Redesigning a minibinder for a DUF1491 family protein

The target was a DUF1491 family protein, or possibly one domain of it, with this sequence: MTSRLKSAIWVSALVRRANGAGAFTAVRRRGAEEAGAIFVKVATLDGNAALYGPALPSLDREPEPGERLFTPLLPPGSPERDAEERMAREMRYDSDLWFVEIEDREGRSFLDLATD

Its binding site combined a helix bearing charged side chains and a tyrosine with loops that mixed acidic residues, prolines and leucines.

The starting design was an 87-residue helical minibinder: MSEEKIEKIKKLIKEAKKAMEEKAKEKGKSEEEIKFLVENLKLLMIQIARGGVDANKLIIKLKAKSKDELAKVMAKYFEKLKEILKE

Co-folded model of the target and the binder:
Amino acid sequence: MTSRLKSAIWVSALVRRANGAGAFTAVRRRGAEEAGAIFVKVATLDGNAALYGPALPSLDREPEPGERLFTPLLPPGSPERDAEERMAREMRYDSDLWFVEIEDREGRSFLDLATD
Amino acid sequence: MSEEKIEKIKKLIKEAKKAMEEKAKEKGKSEEEIKFLVENLKLLMIQIARGGVDANKLIIKLKAKSKDELAKVMAKYFEKLKEILKE
């Protein structure tokens, strides 16, 4: 496998992985096929959600092959409307982004998170 | 941030993407590499605009790579972004 999957393929794999684990997942907004930035909202079905976006590229370290690291933009337990408002702003800046929603009572993101 | 400043930033990002595409093609980067380079450039510019990352710190690191023409493009546009953000 190449170390840099196209965003569309990466998102498709996330959707399959999360749905396969019982976390209902859908693409809210399709972005640029090859390199669109990926944002993931995890709704816990209690009026709260977490929001994750791409971790910033490190100038000090080479990424592992196939690595896409994410960072929380809004922590678990945030009001879901805050995640929606944040994504509305992100989409104003970036017409190429992908917006994926996972619905999971356990709050599983299925993402690799940056330790930073 | 005002709508007017947001539009200036979006215009600058479009200019930066075009400049990076041109330079990366000149340096023999593949189409896939170019798309990731321009996406990374856009991501960093958005984070600078929001105050989520220190532009000066990034510019210093980029200028230390004095023979890297792609790094020069990034530093140039981060400098221009800083100027918009002052106003």
């Amino acid at each position: 496998m190449t170390s840099r999957l196209k965003s569309a393929i990466w998102v498709s794999a996330l959707v399959r992985r999360a749905n396969g684990a019982g976390a209902f997942t859908a693409v809210r907004r399709r972005g640029a096929e090859e390199a669109g930035a990926i944002f993931v909202k995890v709704a816990t079905l209690d009026g709260n959600a977490a929001l994750y976006g791409p971790a910033l590229p490190s100038l000090d370290r080479e990424p592992e092959p196939g690595e896409r690291l994410f960072t929380p933009l809004l922590p678990p337990g945030s009001p879901e409307r805050d995640a929606e408002e944040r994504m509305a702003r992100e989409m104003r800046y970036d017409s190429d982004l992908w917006f994926v929603e996972i619905e999971d009572r356990e709050g599983r993101s299925f993402l690799d998170l940056a330790t930073d | 941030m005002s709508e007017e400043k947001i539009e200036k930033i979006k215009k600058l990002i479009k200019e930066a993407k075009k400049a990076m595409e041109e330079k990366a093609k000149e340096k023999g980067k593949s189409e896939e590499e170019i798309k990731f380079l321009v996406e990374n450039l856009k991501l960093l510019m958005i984070q600078i605009a929001r105050g989520g990352v220190d532009a000066n710190k990034l510019i210093i690191k980029l200028k230390a790579k004095s023979k890297d023409e792609l790094a020069k493009v990034m530093a140039k546009y981060f400098e221009k972004l800083k100027e918009i953000l002052k106003e």

All structures and binding effects described here were predicted by computation, and none was measured.

The binder's second helix supplied most of the starting interface. Its Leu43 and Leu44 lay against the target's Pro54, Leu56 and Pro57, its Ile46 met target Tyr93, and its Lys42 paired with target Asp94 and Asp96. A script made each candidate by changing the template, meaning the best design so far.

Candidate 1. F36D and E39M, both in the second helix, left the design an equally good binder in the prediction. Binder Phe36 had rested on target Arg4 and Ala35, whereas aspartate kept only Arg4 and formed a salt bridge with it. Methionine removed binder Glu39's charge from beside target Asp94 and Asp96, but gave up a hydrogen bond to the target's Ala37 backbone. Gains and losses may have cancelled, and the template stayed.

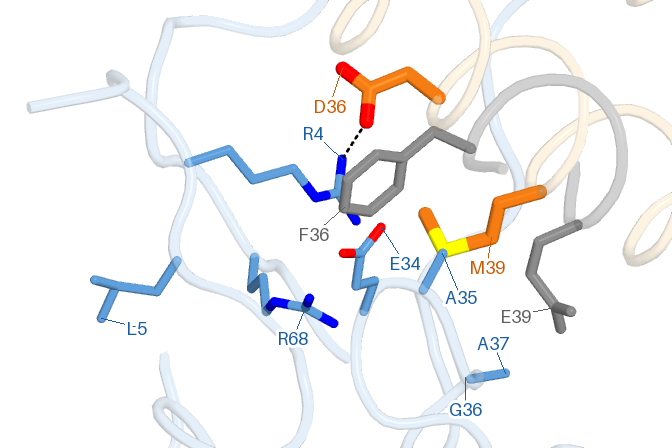
E39M and F36D near target Arg4, Ala35 and Ala37, with old side chains in gray, new ones in orange and target residues in blue. Each close-up shows one of several predicted models, with close polar atoms joined by dashes; the text counts only contacts that most of the models share.

Candidate 2. The binder with F36M and L43V was predicted to underperform the template. In the second helix, Phe36 had touched target Arg4 and Ala35, and Leu43 had covered target Pro54. The candidate could not be placed reliably, so its new contacts were unknown. Both replacements were smaller and may have filled the interface less well.

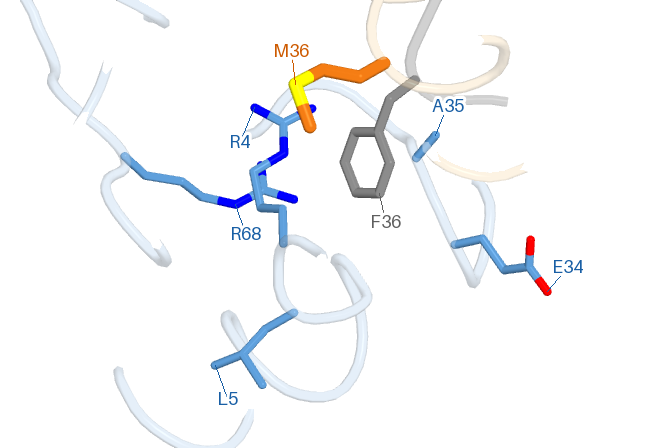
F36M beside target Arg4, Glu34 and Ala35.

Candidate 3. Q47M and K65E rendered the binder less potent in the model. Binder Gln47, in the second helix, had leaned on target Leu56, while the binder's loop residue Lys65 had no steady partner. No dependable pose emerged. Losing a polar amide or adding negative charge against a site rich in acids could each have contributed.

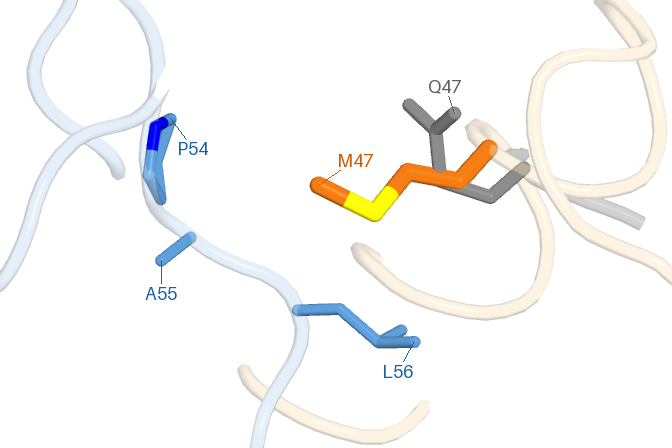
Q47M with target Pro54, Ala55 and Leu56.

Candidate 4. E33M, early in the second helix, made the design a stronger predicted binder. Binder Glu33 had made no lasting contact, but methionine reached target Pro65, whose nonpolar ring plausibly suited a flexible hydrophobic side chain. Nearby, binder Glu32 gained contact with target Ser3 and a hydrogen bond to the target's Arg4 backbone, and binder Phe36 exchanged target Ala35 for Pro63. This candidate became the template.

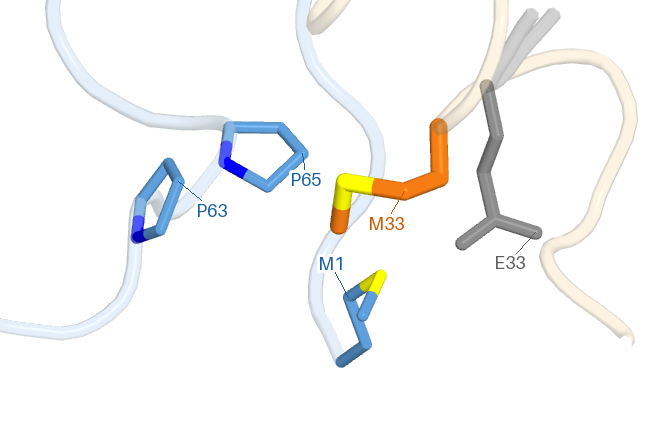
E33M with target Met1, Pro63 and Pro65.

Candidate 5. With L37A and E39Q in its second helix, the binder fell short of the template's computed binding. Binder Leu37 had lain against target Pro63, and binder Glu39 had sat near the like-charged target Asp94. Alanine may have been too short to reach the proline, but the pose was uncertain and the two changes could not be separated.

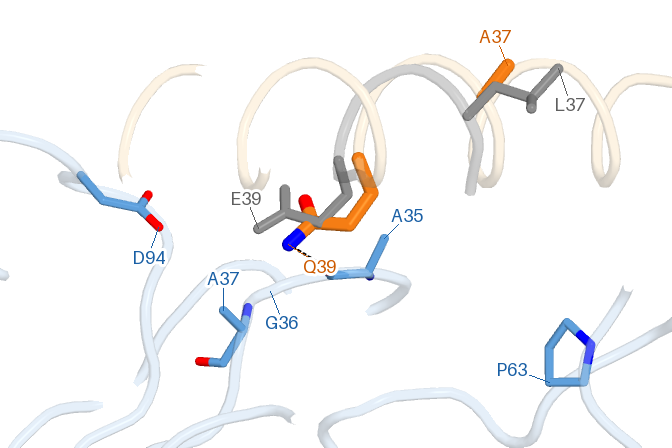
E39Q and L37A among target Ala35, Pro63 and Asp94.

Candidate 6. N40D and K42M rendered the binder far less potent in the prediction. On the second helix, Asn40 had touched target Pro57, and Lys42 had formed salt bridges with target Asp94 and Asp96. No convincing placement was found. Together the changes added an acid and removed a base, probably a poor match for those aspartates.

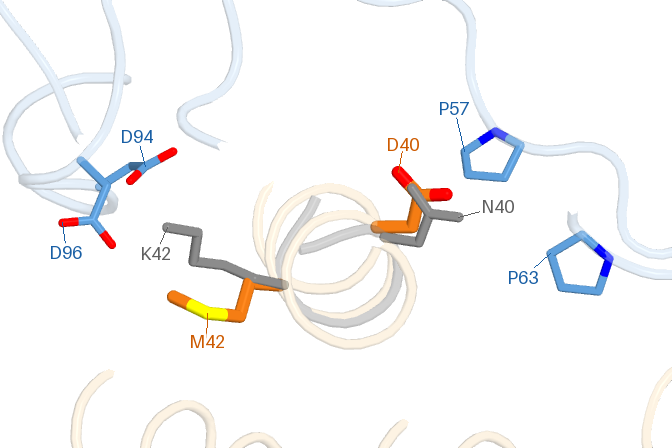
N40D and K42M, laid onto the earlier design's pose, with target Pro57, Asp94 and Asp96.

Candidate 7. E3S and M33F left a much weaker predicted binder. Glu3, in the binder's first helix, had paired with target Arg92, and binder Met33 had covered target Pro65. Serine could not keep the salt bridge, and a rigid ring may have fitted less well than methionine. Without a trustworthy pose, the share of each remained unknown.

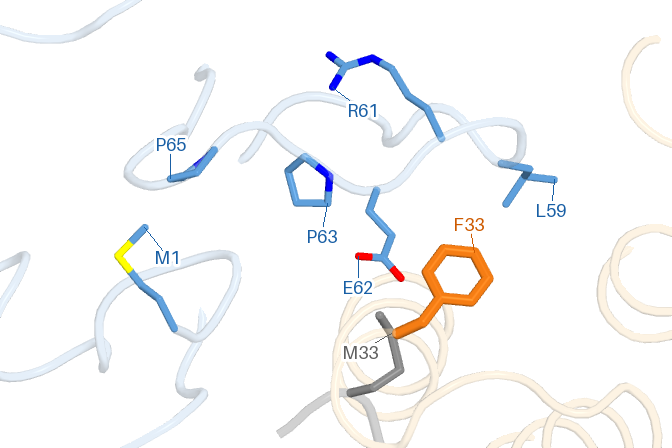
M33F near target Met1, Pro63 and Pro65.

Candidate 8. The binder with M33I and R50Y, at opposite ends of the second helix, underperformed the template in the model. Isoleucine lost the contact with target Pro65 and only grazed target Met1. Binder Arg50 had paired with target Glu90 while sitting near the positive target Arg86 and Arg89. Tyrosine lay against all three and target Tyr93, and hydrogen-bonded to the target backbone. The lost proline contact or salt bridge may have outweighed these additions.

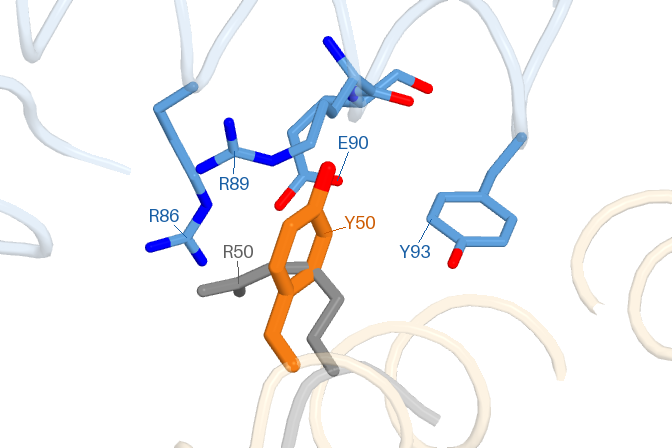
R50Y with target Arg86, Arg89, Glu90 and Tyr93.

Candidate 9. M1R and L37V lowered the binder's predicted potency. The binder's terminal Met1 had only brushed target Tyr93, while its Leu37 had met target Pro63. The new pose was unresolved. Shortening Leu37 had again accompanied a loss, which suggested that its reach mattered, although an added arginine near target Arg92 could also have been unfavorable.

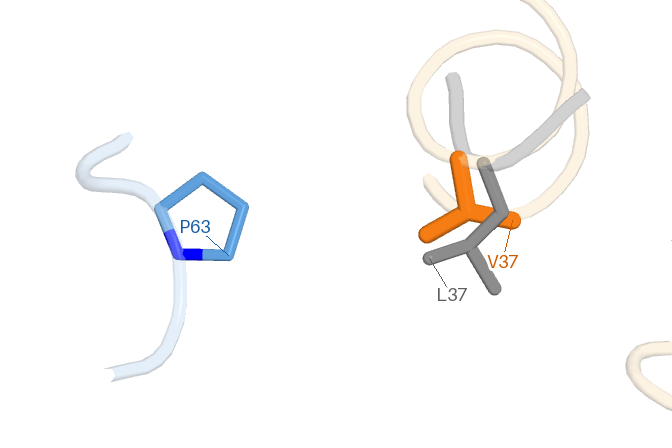
L37V beside target Pro63.

Candidate 10. K10Y and L62I left the design a far weaker binder by computation. Lys10, in the binder's first helix, had skimmed target Arg92, and Leu62, in its third, had rested on target Leu59. The model settled on no reliable arrangement. A bulky ring or a differently branched side chain might have disturbed the fit, but the old contacts did not explain so large a loss.

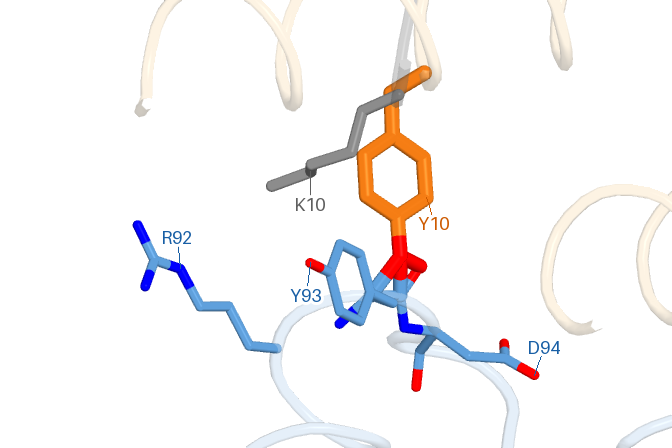
K10Y near target Arg92, Tyr93 and Asp94.

Candidate 11. The binder with E39Q and K65L was predicted to trail the template by a wide margin. In this template, binder Glu39 lay near target Asp94, and binder Lys65 donated a hydrogen bond to the backbone of target Leu59. A leucine side chain could not make that bond, which offered one explanation, though no dependable pose was available to support it.

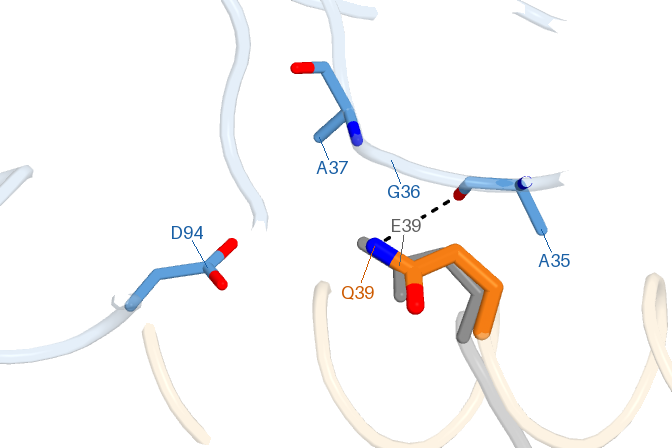
E39Q with target Ala35, Gly36, Ala37 and Asp94.

Candidate 12. E39N alone rendered the binder much less potent in the model. It removed the like-charge pairing of binder Glu39 with target Asp94, yet the candidate had no well-defined placement. Neutralizing this position was therefore not enough. Asparagine is shorter than glutamate and less favorable in a helix, and either property might have mattered.

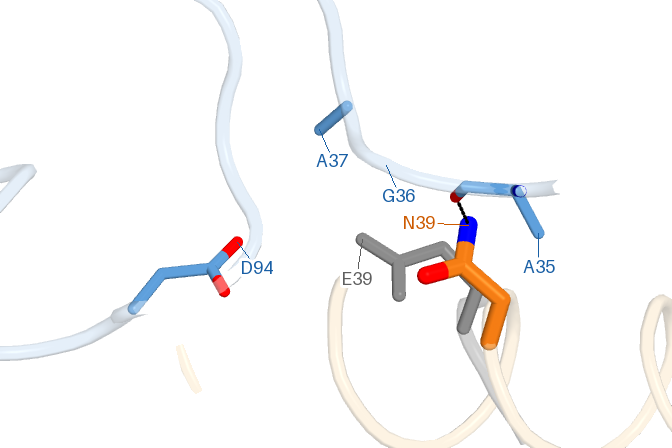
E39N with target Ala35, Gly36, Ala37 and Asp94.

Candidate 13. I6V, in the first helix, left predicted binding about as good as before. Isoleucine and valine both made only glancing contact with target Arg92 and Tyr93, so trimming one carbon apparently cost little. The change was not kept at this step.

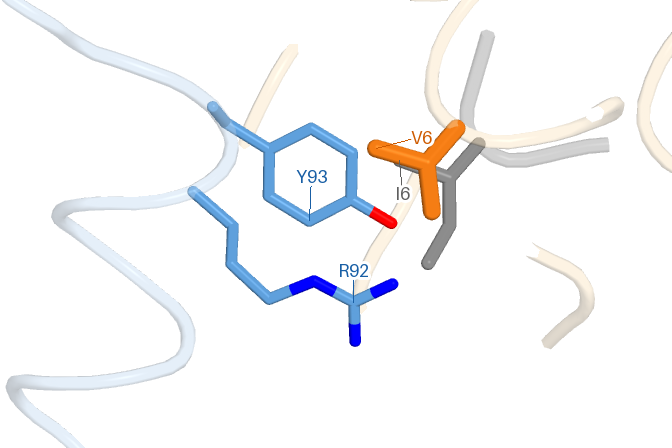
I6V beside target Arg92 and Tyr93.

Candidate 14. With N40F and Q47Y, the binder greatly underperformed the template in the prediction. Binder Asn40 had met target Pro57, while binder Gln47 had touched target Leu56 and hydrogen-bonded to target Arg86 and Glu90. No credible pose resulted. Two large rings in the second helix may have crowded the center of the interface and disrupted those bonds.

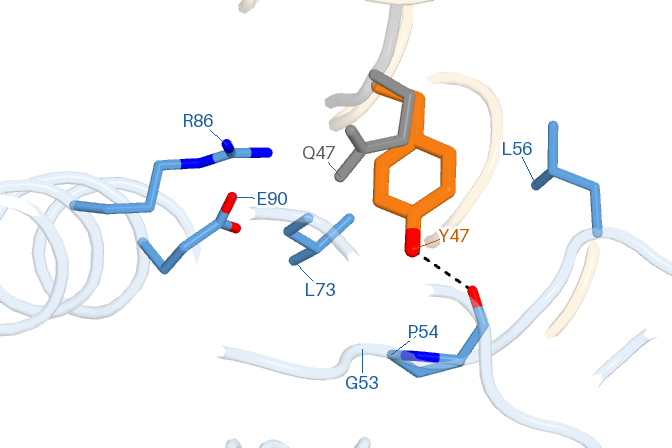
Q47Y among target Pro54, Leu56, Arg86 and Glu90.

Candidate 15. E39Q and R50L rendered the binder far more potent in the model. Binder Gln39 shed the negative charge near target Asp94 and hydrogen-bonded to the backbone of target Ala35. Binder Leu50 gave up arginine's salt bridge to target Glu90, but removed a positive charge from beside target Arg86 and Arg89 and nestled against target Arg89, Glu90 and Tyr93. Binder Ile6 also settled onto that tyrosine. Relief of repulsion at both places was a plausible cause. E39Q had appeared in two losing candidates, which hinted at a role for leucine, but neither change was tested alone. Both entered the template.

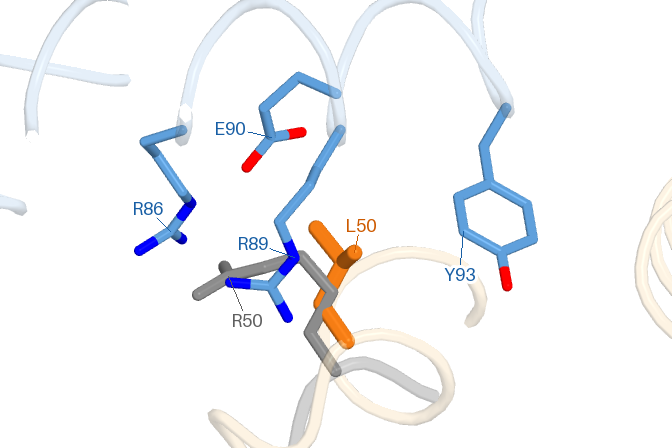
R50L with target Arg86, Arg89, Glu90 and Tyr93.

Candidate 16. M1P and I6V made the design a stronger predicted binder. Whereas binder Met1 had scarcely reached target Arg92 and Tyr93, the Pro1 backbone hydrogen-bonded to that arginine. Binder Val6 lay against both target residues, where isoleucine had engaged just the tyrosine. Proline may have steadied the chain's end, since I6V had been neutral earlier, although on a different template. Both changes were carried forward.

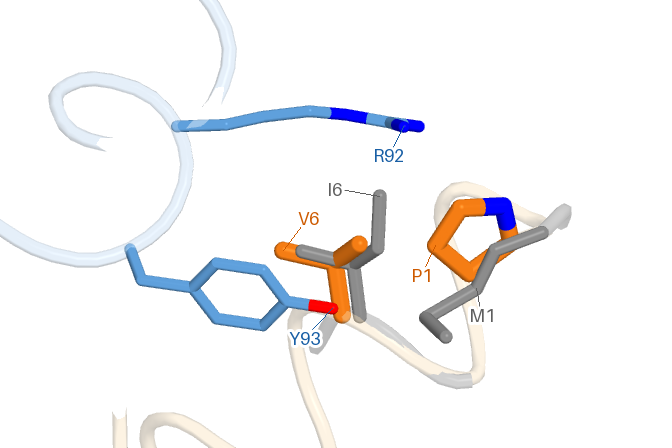
I6V and M1P beside target Arg92 and Tyr93.

Candidate 17. The binder with K10A, in the first helix, was predicted to underperform the template. Binder Lys10 now lay against target Tyr93, and alanine made no steady contact. Lysine's long hydrocarbon stem can cover an aromatic ring, so the loss probably reflected that missing surface. Lysine was retained.

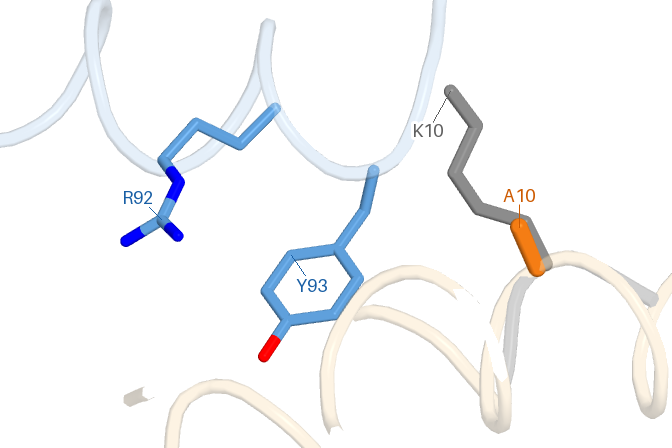
K10A near target Arg92 and Tyr93.

Candidate 18. I60E and K82A, in the third and fourth helices, rendered the binder neither more nor less potent in the prediction. Neither position held a steady target contact before or after. Binder Met74 gained a contact with target Leu59 without evident benefit, and the template stayed.

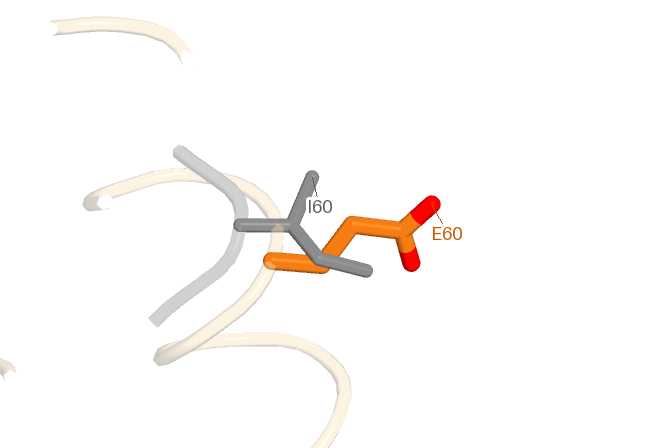
I60E, with no target residue close enough to be drawn.

The best design was candidate 16, which carried M1P, I6V, E33M, E39Q and R50L. It was predicted to bind far better than the starting design, and its interface was modelled with confidence.

Its sequence was: PSEEKVEKIKKLIKEAKKAMEEKAKEKGKSEEMIKFLVQNLKLLMIQIALGGVDANKLIIKLKAKSKDELAKVMAKYFEKLKEILKE

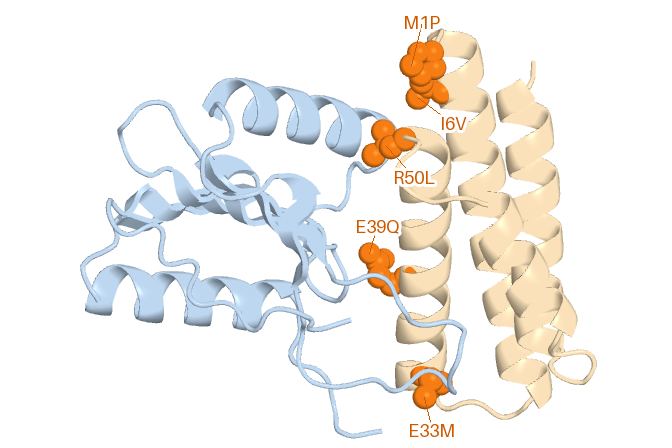
The whole final complex, with the target in pale blue, the binder in pale orange and side chains that differ from the start as orange spheres.

For this target, the predictions favored a binder helix with a nonpolar face along the proline-rich stretch. Binder Met33, Phe36 and Leu37 covered target Pro63 and Pro65, while binder Leu43 and Leu44 covered target Pro54, Leu56 and Pro57. From the third helix, binder Leu58 and Leu62 met target Leu59. A second cluster surrounded target Tyr93, including binder Val6, Lys10, Ile46 and Leu50. Of these, methionine at 33 and lysine at 10 had direct support from single changes.

The favored polar residues complemented their neighbors. Binder Lys42 faced target Asp94 and Asp96, and binder Glu3, Lys35 and Lys61 paired with target Arg92, Glu34 and Asp60, respectively. Binder Pro1, Gln39, Gln47 and Lys65 supplied hydrogen bonds, with glutamine at 39 favored only in the company of leucine at 50.

The predictions argued most directly against asparagine at binder position 39 and alanine at 10. More tentatively, because those changes came in pairs, they disfavored shortening the binder's Leu37 or Leu43, removing the charge of its Glu3, Lys42 or Lys65, and placing aromatic rings at its positions 10, 33, 40 or 47.